# Side-chain replacements in a minibinder against a Pseudovibrio PAS domain protein

An arginine stands out at this site on a PAS domain-containing protein from Pseudovibrio. It sits on a helix beside a hydrophobic patch, offering both a long stem to pack against and a charged tip that can donate hydrogen bonds.

Target sequence: MREYTERRPATPLNLEKLSTTGAQLLHIWDTSNGRLSHRFIEYARKLLLMAPPACPADSPEILMIGHDSFAKHAFGEDWALQPTKARSAMPPTYRRLVASSYWKAFQSNRPVFEVIGANLRCQNDYREYCRLILPVQSRAGIYQLVVFTKETYN

Starting binder, 70 residues: SLVEKKREFKNAPDVNEKKVKEFVKEVASDEEELKKLEKIALKELKKTKSPIKIVGVLEPYILKRLIDLS

All structures and binding outcomes here are computed predictions, not measured results.

The arginine is target R45, which hydrogen-bonds to the backbone of binder V57 and lies against binder P60, both in helix 4. Further along that helix, binder L63 and I67 cover the patch around target I41. From binder helix 1, V3 touches target L63, R7 pairs with target E61, and K10 rests on target L81. Each variant is made from the working design, the best binder so far, and compared with it.

1. I to L at position 52 leaves the ranking about the same. This helix 4 isoleucine lies against target E77 and L81, while leucine, equal in size but branched differently, keeps only E77. The difference seems to matter little here, and the working design keeps isoleucine.

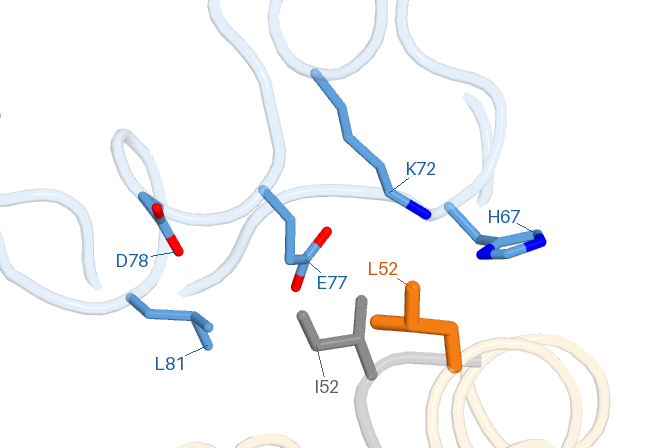
I to L at position 52 near target E77 and L81, with the old side chain gray, the new one orange and target residues blue. These views use one predicted model apiece and draw its polar contacts as dashes; a bond that most other predictions lack is treated as absent in the text.

2. S to A at position 70 makes no appreciable difference to predicted binding. The binder's last residue goes from grazing target S138, R139 and A140 to forming a backbone hydrogen bond with S138. That bond brings no evident benefit, and serine stays.

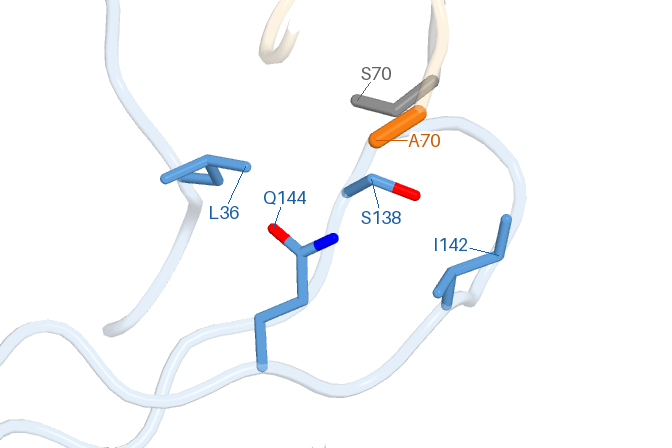
S to A at position 70, with target L36, S138, I142 and Q144.

3. With E to D at position 59, predicted binding is much stronger. The glutamate in helix 4 rests only on target G66. Aspartate, one methylene shorter, fits against target A44, R45 and M64 and hydrogen-bonds to the backbone of H67, while binder L66 gains contact with target L49. Since the charge is unchanged, the likely advantage is reach: the shorter acid meets the backbone and may let the helix settle more closely. This becomes the working design.

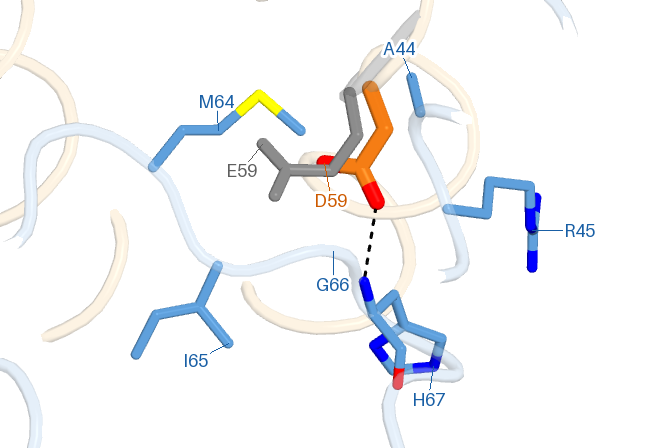
E to D at position 59 among target A44, R45, M64, G66 and H67.

4. G to E at position 56, together with P to F at position 60, ranks far worse. In the working design, the G56 backbone hydrogen-bonds to target R45, and P60 lightly touches target I41 and A44. The variant cannot be placed reliably on the target. Both replacements add bulk where helix 4 approaches closely, so crowding is plausible from either. Neither is kept.

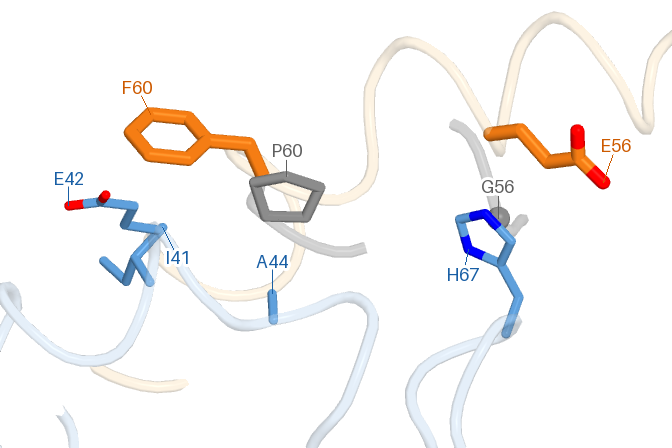
G to E at position 56 and P to F at position 60, with target I41, A44 and H67.

5. N to Q at position 11 and I to L at position 52 are together predicted to stabilize the complex. Asparagine only brushes target L81, whereas the longer glutamine hydrogen-bonds to its backbone. Leucine touches target E77 and L81, where isoleucine in this background reaches only E77. Binder K6 and K10 also gain hydrogen bonds to the backbones of target L63 and A80, respectively. The neutral result of variant 1 suggests a role for glutamine, but it is not tested alone. Both replacements are carried forward.

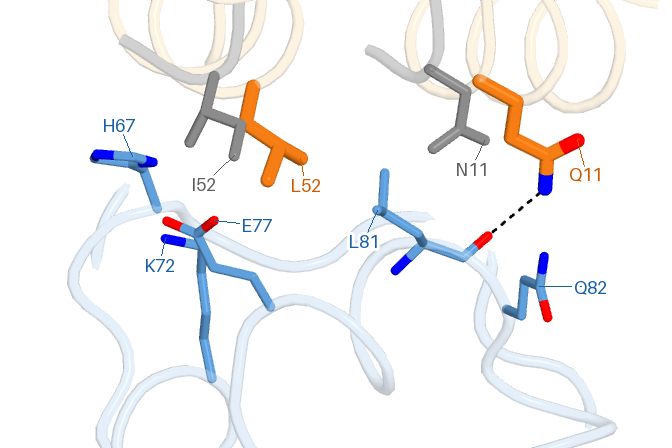
N to Q at position 11 and I to L at position 52, with target E77, L81 and Q82.

6. On combining G to W at position 56 with D to S at position 59, the modelled interface deteriorates sharply. Tryptophan spreads over target I65, H67, K72 and E77, but glycine's backbone bond to R45 is gone. Serine touches target M64 and gives up aspartate's hold on A44, R45 and H67. Binder K10, Q11 and V57 lose their hydrogen bonds too, suggesting that the new packing comes with a shift of the whole binder. The variant is dropped.

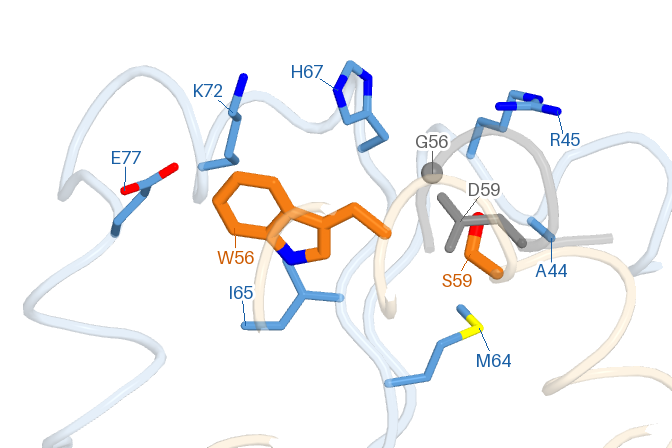
G to W at position 56 and D to S at position 59, with target R45, M64, I65, H67 and K72.

7. D to T at position 30 plus D to E at position 68 ranks level with the working design. Position 30 lies in a loop with no lasting target contact in either form. Binder D68 hydrogen-bonds to target H38, and glutamate loses this contact, so the bond appears dispensable. The working design is unchanged.

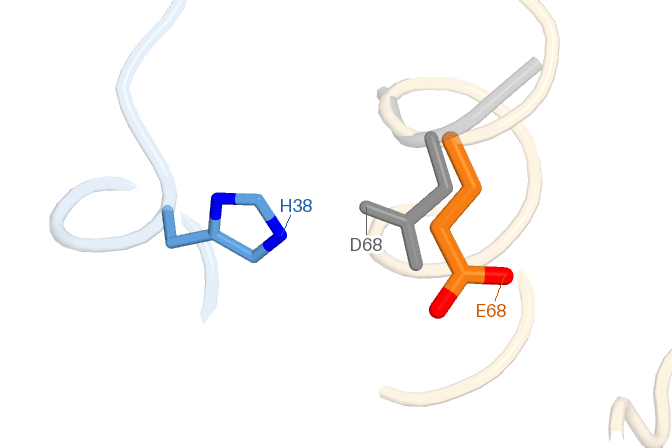
D to E at position 68 beside target H38.

8. V to F at position 3 with D to T at position 68 is markedly inferior by the score. V3 normally touches target L63 and D68 bonds to target H38, but no dependable arrangement emerges for the variant. Because variant 7 tolerates losing the H38 bond, other causes seem likelier: an oversized ring at position 3, or threonine's poorer fit in a helix. Both replacements are discarded.

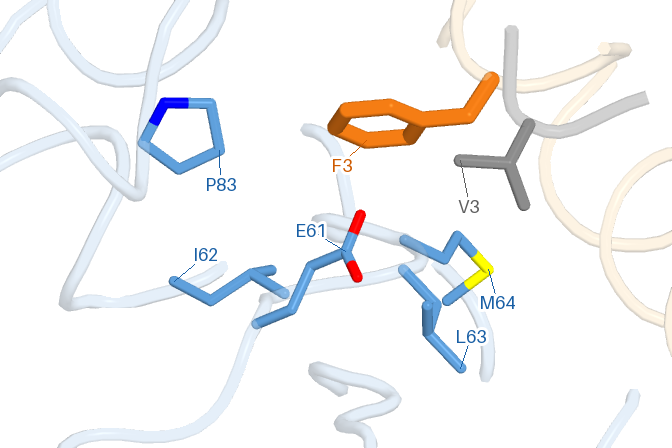
V to F at position 3, with target E61, L63, M64 and P83.

9. L to R at position 66 and I to V at position 67 make predicted binding much weaker. L66 covers target L49 and M64, and I67 covers target L36, H38 and I41. The variant's placement is too uncertain to give new contacts. Bringing a charge to this largely nonpolar surface while trimming its neighbour probably spoils the packing, though the two effects cannot be separated. L66 and I67 stay.

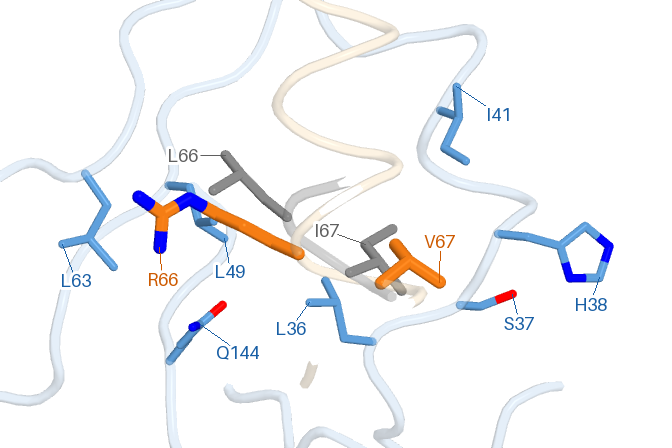
L to R at position 66 and I to V at position 67, with target L36, H38, I41 and L49.

10. L to H at position 63, paired with S to E at position 70, is predicted to destabilize the complex greatly. Binder L63 nestles among target F40, I41, A44 and M64, and the S70 backbone by now hydrogen-bonds to target S138 and A140. The variant has no trustworthy binding geometry. A polar imidazole in the hydrophobic centre is a reasonable suspect, but the glutamate may contribute. Neither is adopted.

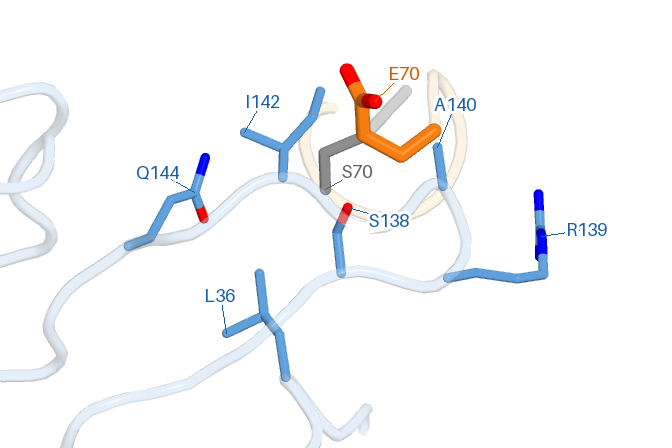
S to E at position 70, with the variant laid onto the earlier design's pose near target S138, R139 and A140.

11. The variant with R to I at position 7 and D to H at position 59 ranks much worse. R7 has no steady target contact in the current model, whereas D59 lies against target A44 and R45 and bonds to the H67 backbone. New contacts cannot be assigned with confidence. Exchanging the small acid for a ring may be the larger problem, although a cost in helix 1 is not excluded. The working design stands.

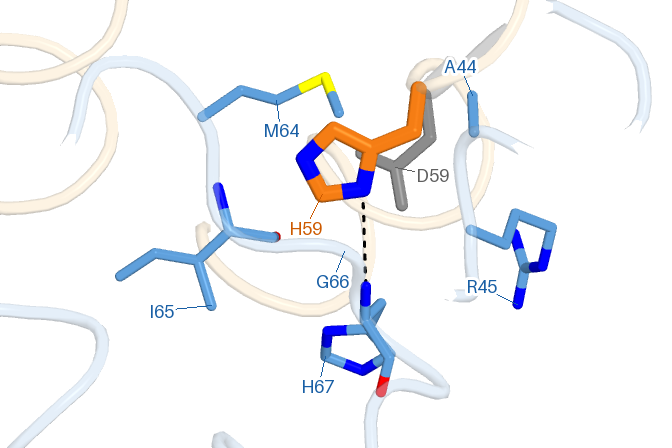
D to H at position 59, with target A44, R45, M64 and H67.

12. After I to S at position 67 and S to V at position 70, predicted binding is far weaker. The model finds no convincing way to seat this binder. Serine is small and polar, a poor substitute for isoleucine against target L36, H38 and I41. The bonds from position 70 to target S138 and A140 use the binder's backbone and could in principle survive a new side chain. The pair is rejected.

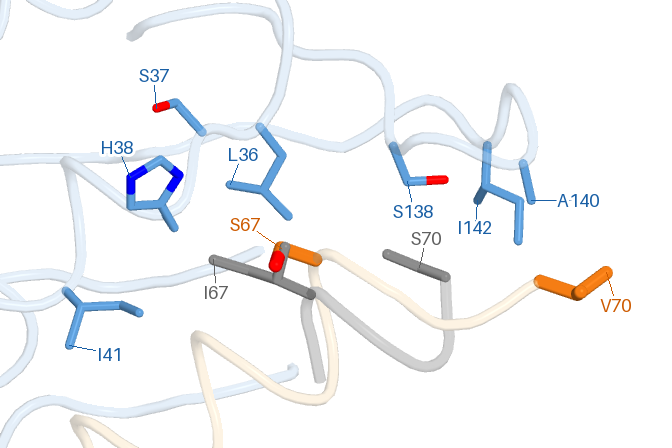
I to S at position 67 and S to V at position 70, with target L36, H38, I41 and S138.

13. L to I at position 52 with S to V at position 70 is about equal by the score. Isoleucine keeps target E77 but loses L81, and binder K10 and Q11 lose their bonds to the target backbone. Valine retains the bond to target S138, loses that to A140, and lies against S138 and I142. The losses may be minor or offset by this packing. Valine's tolerance here points to the serine at position 67 as the main liability in variant 12. The working design remains as it is.

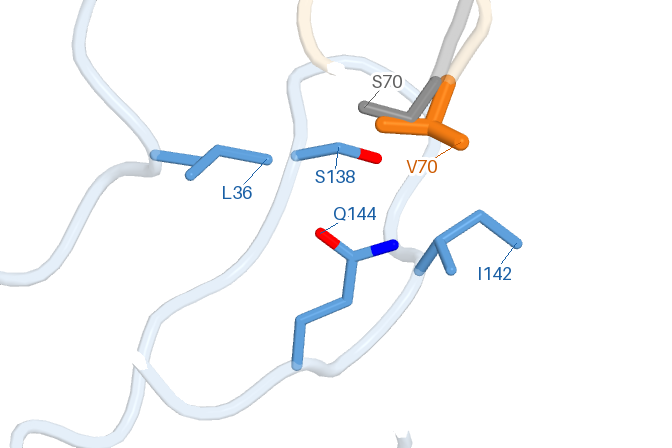
S to V at position 70, with target L36, S138, I142 and Q144.

14. With V to L at position 3 and G to D at position 56, the modelled interface deteriorates badly. Leucine still touches target L63. Aspartate trades glycine's backbone bond to target R45 for one to H67, lies against H67 and forms a salt bridge with target K72. Meanwhile binder V57 loses its bond to target R45, Q11 its bond to target L81, and D59 its contact with target A44. As in variant 6, a side chain at position 56 finds new partners but seems to displace the binder. Neither replacement is retained.

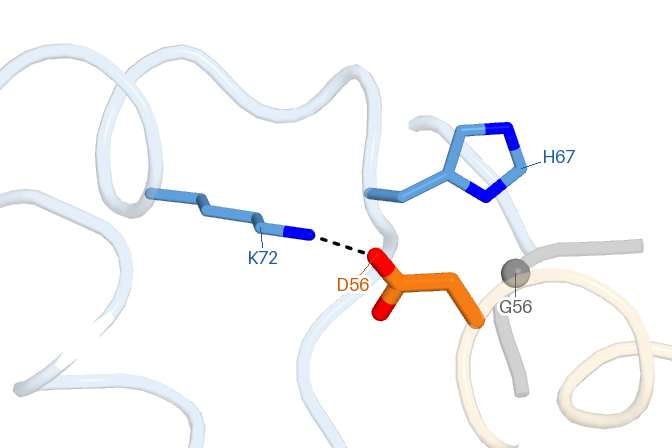
G to D at position 56 beside target H67 and K72.

15. L to A at position 66 ranks far below the working design. Leucine spans target L49 and M64, and with alanine the binder has no well-defined position on the target. This single replacement shows that the prediction depends on the side chain here, presumably because a methyl group cannot cover the same nonpolar surface. Leucine is kept.

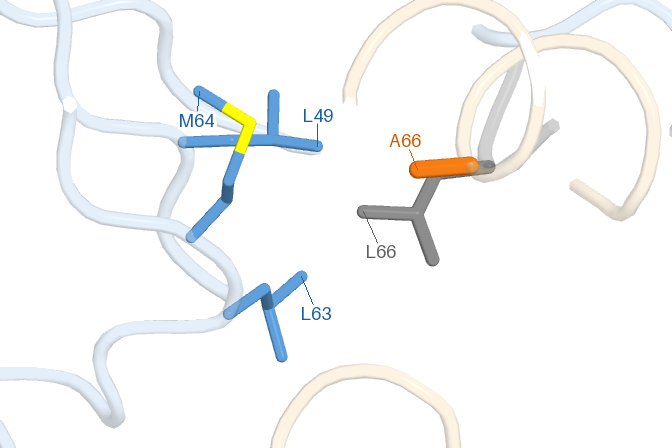
L to A at position 66, with target L49, L63 and M64.

16. D to G at position 59 and K to Q at position 64 are predicted to destabilize the complex severely. The replacements remove the acid that engages target A44, R45 and H67 and the lysine that leans on target I41, and no reliable complex results. Glycine cannot make the side-chain hydrogen bond and may also loosen helix 4, while the share due to glutamine is unknown. The variant is set aside.

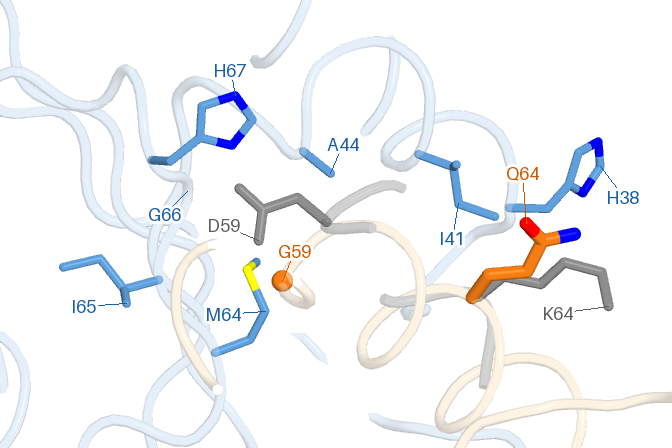
D to G at position 59 and K to Q at position 64, with target I41, A44, M64 and H67.

17. K to M at position 6 with T to S at position 48 ranks better. In helix 1, lysine's hydrogen bond to the backbone of target L63 gives way to a glancing contact between methionine and target L63 and M64. Position 48, in helix 3, has no persistent target contact before or after. An uncharged side chain may suit the nonpolar neighbours of position 6, but the contacts do not explain the gain. Both replacements enter the working design.

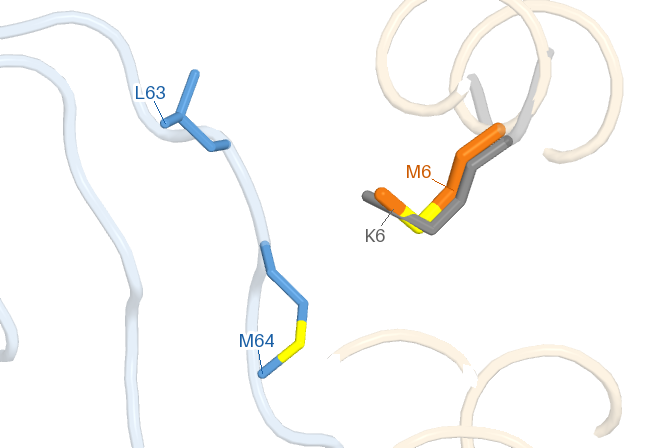
K to M at position 6 beside target L63 and M64.

Variant 17 is the best design overall. It ranks far better than the start, and its interface is predicted with confidence. It carries K to M at position 6, N to Q at position 11, T to S at position 48, I to L at position 52 and E to D at position 59.

Final sequence: SLVEKMREFKQAPDVNEKKVKEFVKEVASDEEELKKLEKIALKELKKSKSPLKIVGVLDPYILKRLIDLS

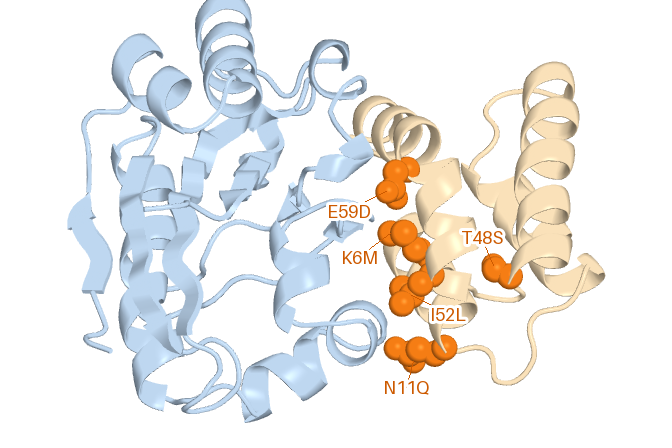
The whole final complex, with the target pale blue, the binder pale orange and side chains that differ from the start as orange spheres.

The predictions favor a binder whose helix 4 lies close against target R45 and covers the neighbouring hydrophobic patch. Aspartate is the preferred residue among those tried at binder position 59, where it bonds to the target H67 backbone. Glycine at position 56 appears to leave room for its own backbone and that of binder V57 to engage R45. The patch calls for full-sized aliphatic side chains: leucine at position 63 against target F40, I41, A44 and M64, leucine at 66 against target L49 and M64, and isoleucine at 67 against target L36, H38 and I41. The evidence is most direct for positions 59 and 66, each changed alone.

Around this core, the favored design sets V3 and M6 beside target L63, pairs R7 with target E61, and gathers K10, Q11 and L52 around target L81. Binder positions 52, 68 and 70 accept some modest replacements. The predictions argue against adding bulk at positions 56 and 60, replacing the short acid at 59, or putting small or polar residues at 63, 66 and 67. They also disfavor a new salt bridge or aromatic contact that comes at the expense of the close fit around target R45.